User: The target is a DUF7673 family protein from an unclassified Thioalkalivibrio, possibly just one domain of it.

Target sequence: MNPATLEALNQLADAAESPTGQGRHVRLFLLGLFNGQEFPFDLTRLRVIDPDLQVAALRVLAFDMRSGTEIDHWISGGAERLARWVRLEIHSQP

Starting antibody Fv, each chain numbered sequentially: VH: DVQLQESGPSLVKPSQTLSLTCSVTGDSISSGVWSWIRKFPGNRLEYMGYVYRNGITGYNPSLKSRISITRDTSKNQYYLDLNSVTTEDTATYYCANSYMSYWGQGTLVTVSA VL: DIVLTQSPATLSVTPGNSVSLSCRASQSVLDFLHWYQQKSHESPRLLIKFANQLLSGIPSRFSGSGSGTDFTLSINSVETEDFGMYFCQQDFDDQITFGGGTKLEIK

Predicted complex (target, then binder):
């Protein structure tokens, strides 16, 4: 992974920790990349996040399309953070 | 503002390990991406690799596992080790921050018998 | 690896005239293309990020354009301080690559 993509991915991961509406949109984006069947992602959520996070999302999508490596490999504390986000969002779904 | 400075030997013999230090002031290396780049004679630039927090690294495949980038956050320094050098590794070596917006002054390393 | 081809290799110009430097990518890099200046005995300096976004403190005579595979750095009314090497760099794919550079020199 190139360093700009790595930084973008971890910027998104850090934003995903926020209890804000933007934080939830970013968290759902990353969960969708990890497990799209359990967490189908509404692309229109990307319209309402900060511009720097929008660019970060594009970098990560481009990497994910090319990579055989799951995103949790490249996120600091990734498996633990993803597991926490799964618990947070699975109980908030219909 | 961020300042970076390379240090290390200017002459290395073939087959030895090239070891450089980047000293950083004005920012903490415990966050962000910290890179090594080299410029060969003839003005060709090559991105070598990086270190990120928690020891995550990424290396240019052309260096074929000869490269190691490490850090010491207590000294706010990070390091380049390039093993088994040849004369083709003669270059000016630069360290740089995230997005390569700040670069060190560069250090010329000559590999010669 | 994405190859960035810069042309011309050398550009001779009289101060006050305008120039354009070309960078062509072997495949699309979207707008993830950046421009650096390196003067003699100095380190590279980032001028333009994302094809057309001028960094703070860079003179407005510099501008960038293009997307995908064809990119241009333009300098309106070249000043003596502008002479040196110019490199394009992409960070779209997994391997960061640089162009071969264009030397801007006094005519």
């Amino acid at each position: 992974m190139n360093p700009a993509t790595l930084e973008a991915l971890n910027q998104l991961a850090d934003a995903a920790e926020s209890p804000t509406g933007q934080g939830r949109h970013v968290r759902l984006f990353l969960l969708g990349l990890f497990n799209g069947q359990e967490f189908p992602f509404d692309l229109t959520r990307l319209r309402v996040i900060d511009p720097d996070l929008q660019v970060a999302a594009l970098r990560v999508l481009a990497f994910d399309m090319r990579s055989g490596t799951e995103i949790d490999h490249w996120i600091s504390g990734g498996a633990e953070r993803l597991a926490r986000w799964v618990r947070l969002e699975i109980h908030s779904q219909p | 503002d961020v300042q970076l400075q390379e240090s290390g030997p200017s002459l290395v013999k073939p087959s030895q390990t090239l070891s450089l230090t980047c000293s950083v002031t004005g920012d903490s290396i415990s966050s962000g991406v910290w890179s090594w780049i080299r410029k060969f004679p003839g003005n060709r630039l090559e991105y070598m690799g990086y270190v990120y927090r928690n020891g995550i690294t990424g290396y240019n495949p052309s260096l074929k596992s000869r490269i190691s980038i490490t850090r010491d956050t207590s000294k706010n320094q990070y390091y380049l080790d390039l093993n088994s050098v040849t004369t083709e590794d003669t270059a000016t070596y630069y360290c740089a921050n995230s997005y390569m917006s700040y670069w060190g002054q560069g250090t010329l390393v000559t590999v010669s018998a | 690896d994405i190859v960035l081809t810069q042309s011309p290799a050398t550009l001779s110009v009289t101060p006050g005239n305008s120039v354009s430097l070309s960078c062509r990518a072997s495949q699309s890099v979207l707008d993830f293309l950046h421009w650096y200046q390196q003067k003699s005995h100095e380190s590279p300096r980032l001028l333009i990020k994302f094809a057309n976004q001028l960094l703070s403190g860079i003179p407005s005579r510099f501008s960038g354009s293009g997307s995908g595979t064809d990119f241009t750095l333009s300098i309106n009314s070249v000043e003596t301080e502008d002479f040196g090497m110019y490199f394009c760099q992409q960070d779209f794919d997994d391997q960061i690559t640089f162009g071969g550079g264009t030397k801007l020199e006094i005519k």

Reply: Every structure and outcome here is a computational prediction, with no experimental confirmation.

User: What does D to F at position 91 of the light chain do?

Reply: The variant ranks lower. In CDR-L3, light D91 forms a salt bridge with target R59, rests against A4 and hydrogen-bonds through the backbone with N2 and R59. With phenylalanine, the complex cannot be modelled reliably, plausibly because a bulky, neutral ring replaces the arginine's charge partner.

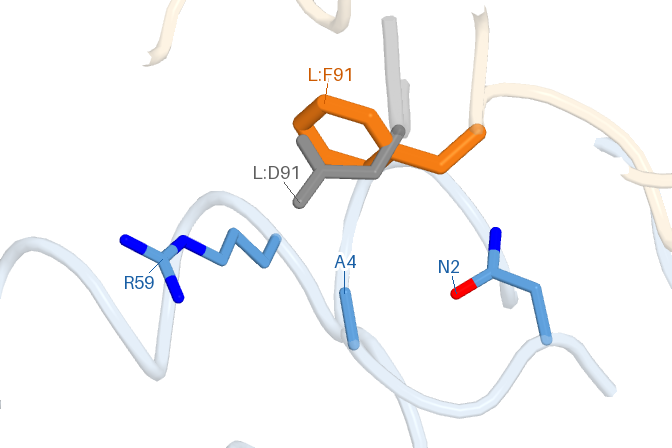
Light D to F at position 91 near target N2, A4 and R59, with the old side chain gray, the new one orange and target residues blue. Here and below, any dashes link polar atoms that lie close in one sampled model; a bond that most other predictions lack is treated as absent in the text.

User: And R to G at heavy position 53?

Reply: It is predicted to be neutral. Heavy R53, in CDR-H2, pairs with target D14 and hydrogen-bonds to S76, but also lies near the positive R81. Glycine makes no lasting contact, and heavy V33 loses touch with target E7. Relief from repulsion may offset these losses.

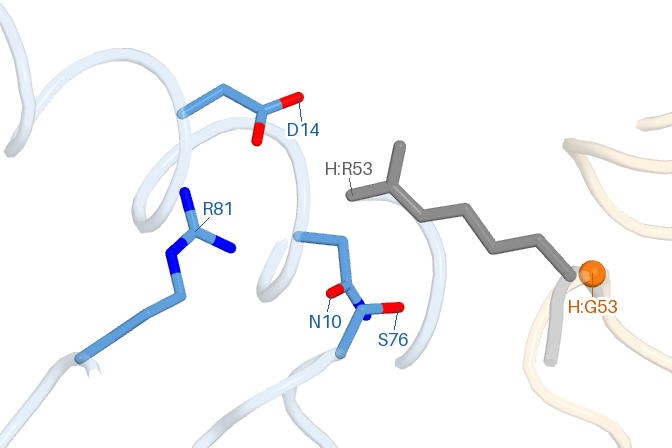
Heavy R to G at position 53, with target N10, D14, S76 and R81.

User: What about Y to K at heavy position 52?

Reply: The calculation disfavors it. Heavy Y52 lays its CDR-H2 ring against target L6 and N10, whereas the lysine variant has no dependable binding arrangement. A flexible, charged chain is probably a poor substitute for that flat surface.

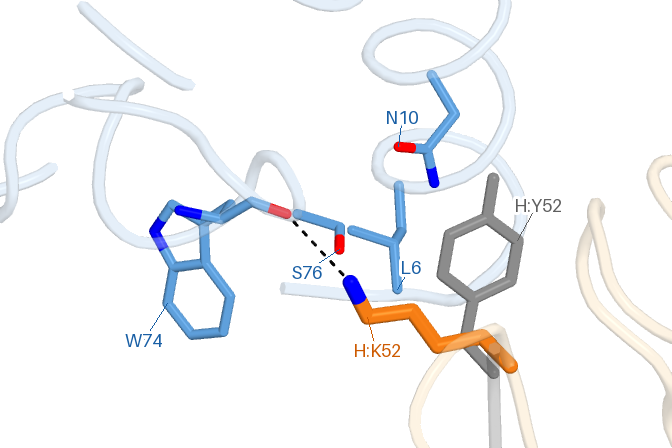
Heavy Y to K at position 52, with target L6, N10, W74 and S76.

User: How does D to G at light position 93 fare?

Reply: It ranks higher and becomes the incumbent. Both residues make a backbone hydrogen bond with target N2, so the aspartate side chain appears dispensable. Light F32 gains contact with target V55. Glycine may let CDR-L3 settle better, though the contacts do not establish that.

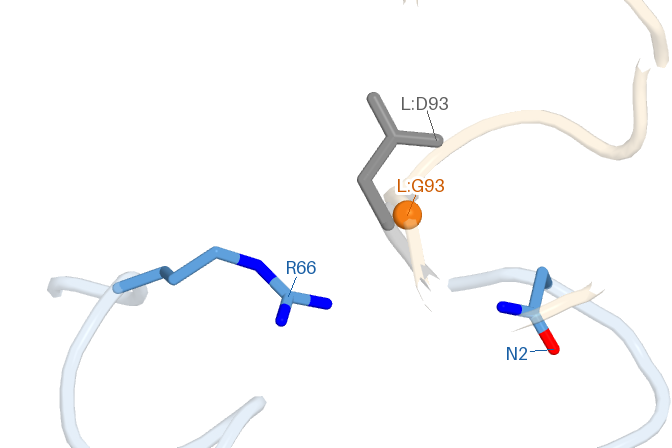
Light D to G at position 93, with target N2 and R66.

User: Next, F to Y at light position 92?

Reply: The ranking is essentially unchanged. Either CDR-L3 ring sits against target A62, with a backbone hydrogen bond to R66, and the added hydroxyl finds no partner. Light F50 gains contact with target R59, while light F32 loses V55.

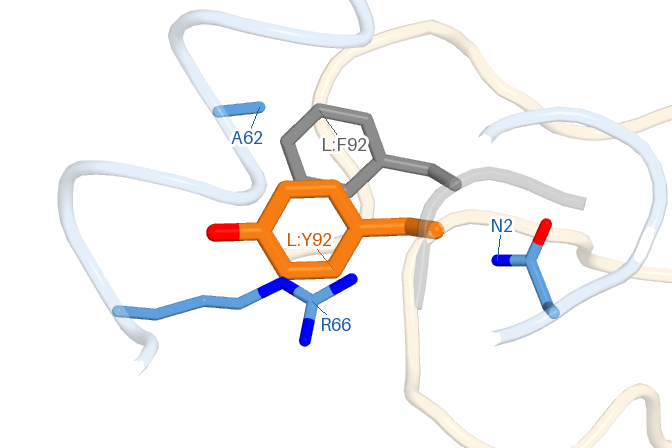
Light F to Y at position 92, with target N2, A62 and R66.

User: What happens with G to H at light position 93?

Reply: This swap is predicted to be neutral, so glycine stays. Histidine preserves the backbone bond with target N2. Since it does about as well as glycine, the earlier gain may owe more to removing aspartate than to glycine's flexibility.

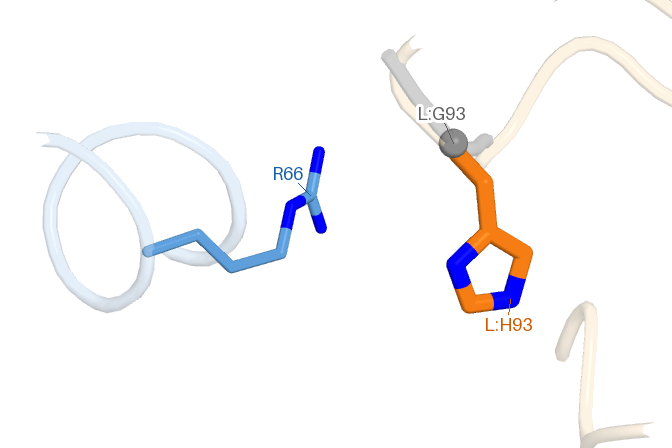
Light G to H at position 93, with target R66.

User: And R to I at heavy position 53?

Reply: It ranks level with the incumbent. Here arginine hydrogen-bonds to target N10 and pairs with D14, still close to R81, while isoleucine only grazes S76. As with glycine, the result suggests that arginine's attractions and repulsion roughly cancel.

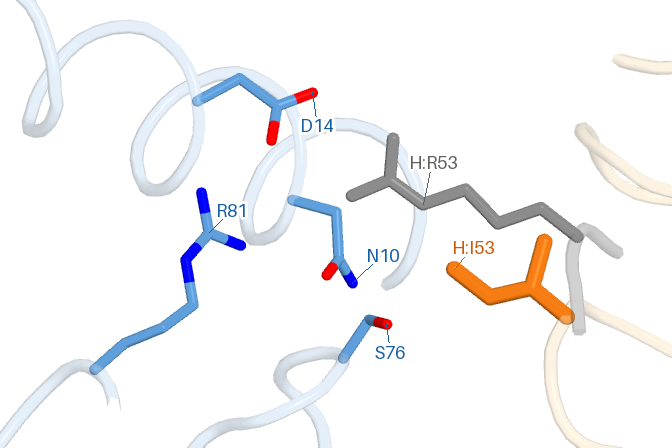
Heavy R to I at position 53, with target N10, D14, S76 and R81.

User: What about F to L at light position 92?

Reply: The calculation favors it, and leucine is carried forward. It keeps the contact with target A62 and the backbone bond to R66, while light D94 now lies against R66 too. A smaller hydrophobic side chain may let the loop fit more closely than either ring does.

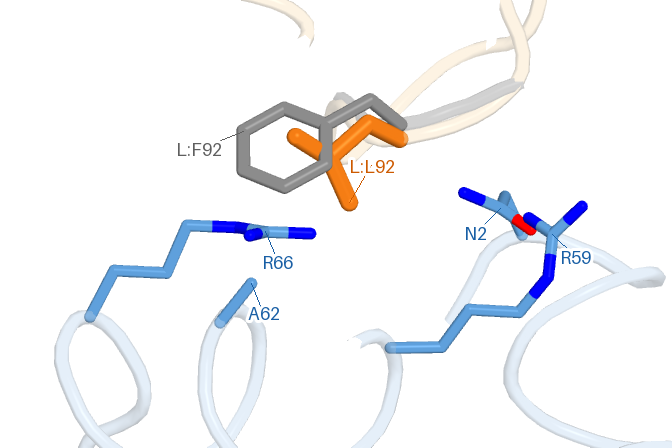
Light F to L at position 92, with target N2, R59, A62 and R66.

User: How about I to R at heavy position 56?

Reply: No real change is predicted, and isoleucine stays. In CDR-H2, it only brushes target L6 and S76, whereas arginine lies against L6 and W74 and hydrogen-bonds with H73, including its backbone. Heavy N54 gains a bond to target S76, while heavy R53 loses its bond to N10 and its proximity to R81. The richer contacts bring no evident advantage.

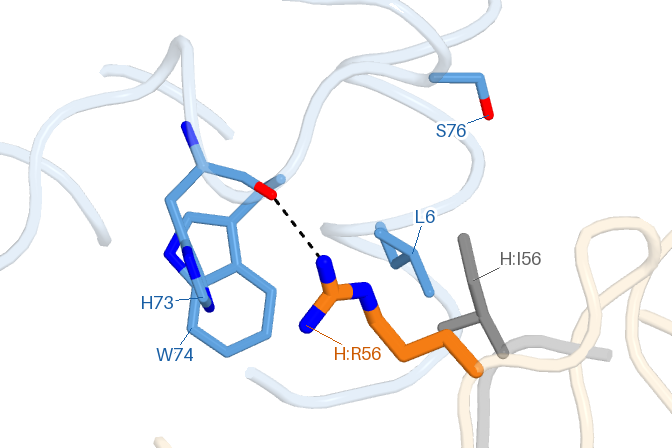
Heavy I to R at position 56, with target L6, H73, W74 and S76.

User: What does Y to Q at heavy position 50 do?

Reply: The variant is predicted to bind much more weakly. Heavy Y50, in CDR-H2, hydrogen-bonds to the backbone of target M1 and covers P3 and L6. Glutamine leaves the complex's arrangement uncertain. It can form hydrogen bonds, but probably lacks the ring's reach and nonpolar surface.

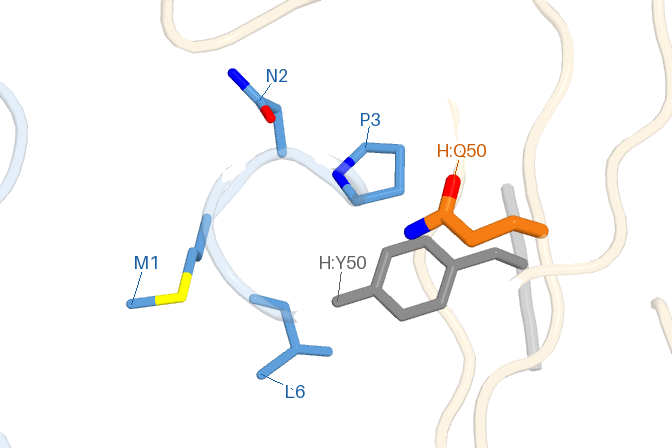
Heavy Y to Q at position 50, with target M1, N2, P3 and L6.

User: And F to Y at light position 32?

Reply: This is expected to help, and the variant becomes the incumbent. In CDR-L1, phenylalanine touches target V55, L58 and R59. Tyrosine keeps R59 and hydrogen-bonds to its backbone, a possible source of the gain. Other shifts could contribute: heavy N54 bonds to target S76, and heavy I56 settles against L6 and W74. Meanwhile heavy Y52 loses target E7, light F50 loses V55, and light L92 loses its bond to R66.

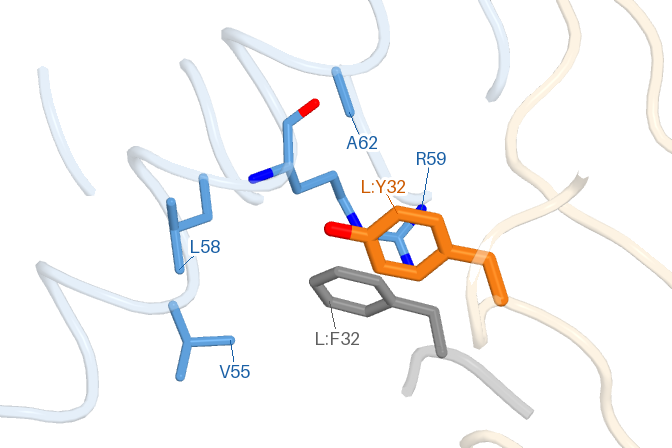
Light F to Y at position 32, with target V55, L58, R59 and A62.

User: What about S to T at heavy position 98?

Reply: It is predicted to be strongly deleterious. Heavy S98, in CDR-H3, hydrogen-bonds to target E7, while threonine merely touches it. Heavy V33 and Y99 also lose E7, and light L92 loses a backbone bond with target N2. The extra methyl may crowd the site and misdirect the hydroxyl.

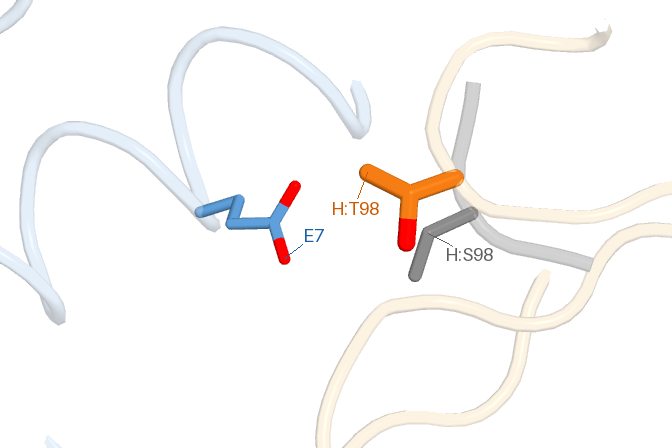
Heavy S to T at position 98, with target E7.

User: How does D to F at light position 91 fare on the present incumbent?

Reply: It ranks far lower. Again no reliable complex emerges to replace aspartate's contacts with target N2, A4 and R59. The accepted swaps nearby evidently do not compensate for trading the salt bridge for a ring.

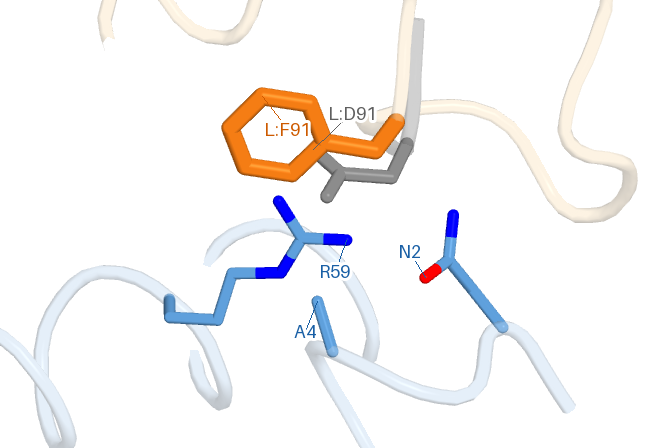
Light D to F at position 91, with target N2, A4 and R59.

User: And N to D at heavy position 54?

Reply: The variant is predicted to bind more tightly and takes over as the incumbent. Aspartate keeps asparagine's hydrogen bond from CDR-H2 to target S76 and also nestles against that residue. A charged carboxylate may be the better acceptor for the serine.

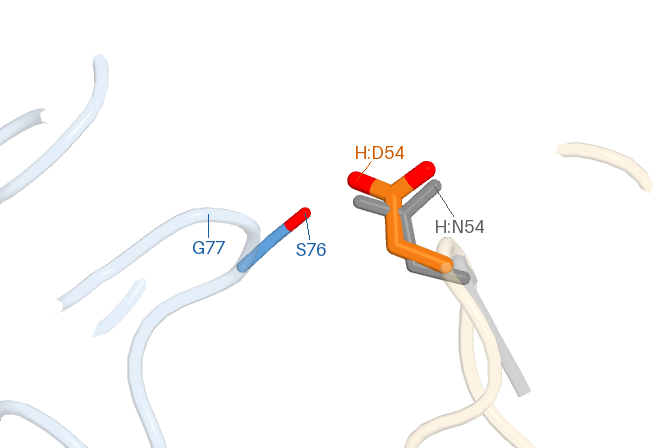
Heavy N to D at position 54, with target S76 and G77.

User: What happens with S to A at heavy position 98?

Reply: That is expected to hurt. Alanine touches target P3 and E7 but cannot make serine's hydrogen bond. Heavy V33 and Y52 gain target contacts, while heavy I56 loses L6 and S76, and light L92 loses its bond with N2. Both alanine and threonine forfeit this position's bond to E7, suggesting that it matters.

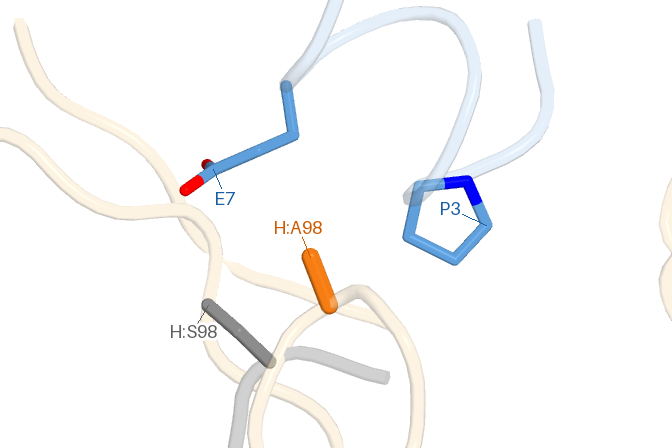
Heavy S to A at position 98, with target P3 and E7.

User: What about Y to I at heavy position 50?

Reply: The calculation strongly disfavors it. Tyrosine's contacts with target M1, P3 and L6 give way to a complex that cannot be placed with confidence. Neither polar glutamine nor hydrophobic isoleucine substitutes, so the site probably needs ring and hydroxyl together, though these swaps do not separate their roles.

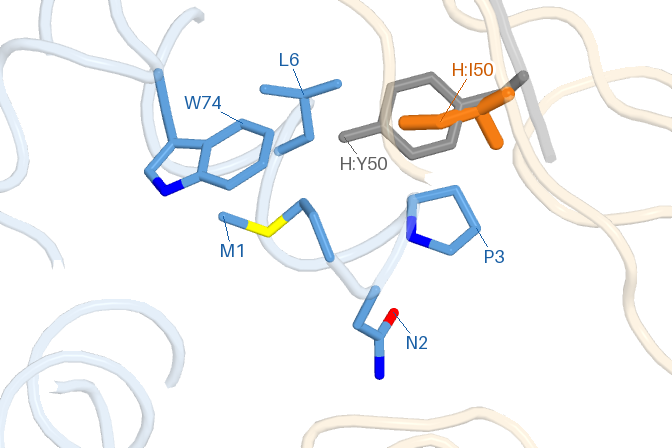
Heavy Y to I at position 50, with target M1, N2, P3, L6 and W74.

User: And I to V at light position 96?

Reply: It ranks about the same, so isoleucine stays. Both CDR-L3 side chains rest on target P3, and light Y32 picks up contact with target A62. The shorter valine apparently covers the proline well enough.

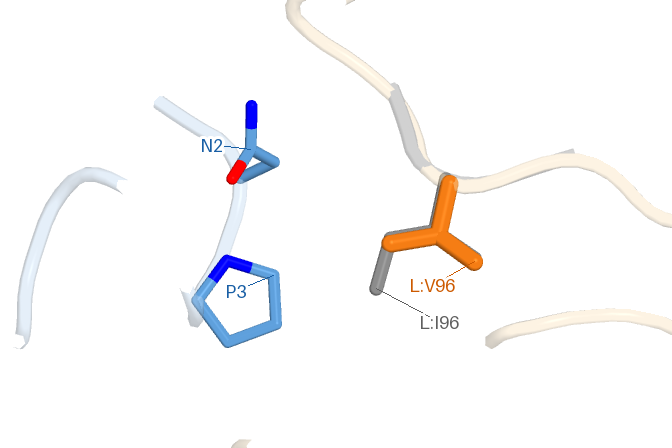
Light I to V at position 96, with target N2 and P3.

User: Which design is best overall, and what does this target want?

Reply: The best carries light D to G at position 93, F to L at position 92 and F to Y at position 32, plus heavy N to D at position 54. It ranks far higher than the start, with a confidently predicted interface.

Its sequence: VH: DVQLQESGPSLVKPSQTLSLTCSVTGDSISSGVWSWIRKFPGNRLEYMGYVYRDGITGYNPSLKSRISITRDTSKNQYYLDLNSVTTEDTATYYCANSYMSYWGQGTLVTVSA VL: DIVLTQSPATLSVTPGNSVSLSCRASQSVLDYLHWYQQKSHESPRLLIKFANQLLSGIPSRFSGSGSGTDFTLSINSVETEDFGMYFCQQDLGDQITFGGGTKLEIK

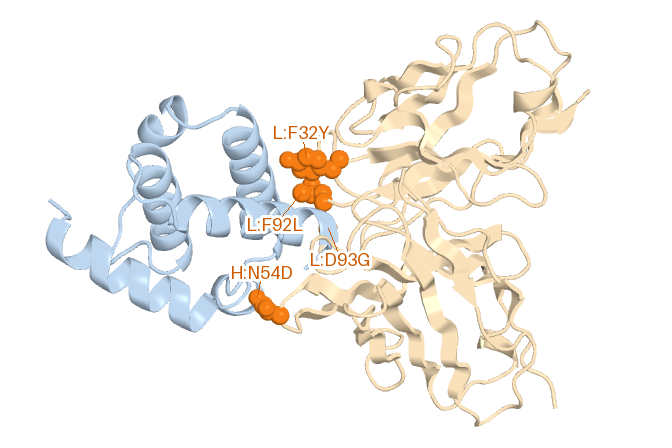
The whole final complex, with the target pale blue, the binder pale orange and side chains that differ from the start as orange spheres.

The predictions favor a close grip on the target's N-terminal end and the face bearing R59. That means tyrosine at heavy 50 and 52 over target P3, L6 and N10, serine at heavy 98 bonding to E7, and aspartate at light 91 pairing with R59. They also favor tyrosine at light 32 beside R59, leucine at light 92 against A62, glycine or histidine at light 93, and aspartate at heavy 54 for S76.

Heavy 53 and 56 and light 96 tolerate the swaps tried, and extra contacts alone do not guarantee a higher rank. The calculations argue against removing either CDR-H2 tyrosine ring, placing phenylalanine at light 91, keeping aspartate at light 93, or replacing heavy S98, even with residues as similar as threonine and alanine.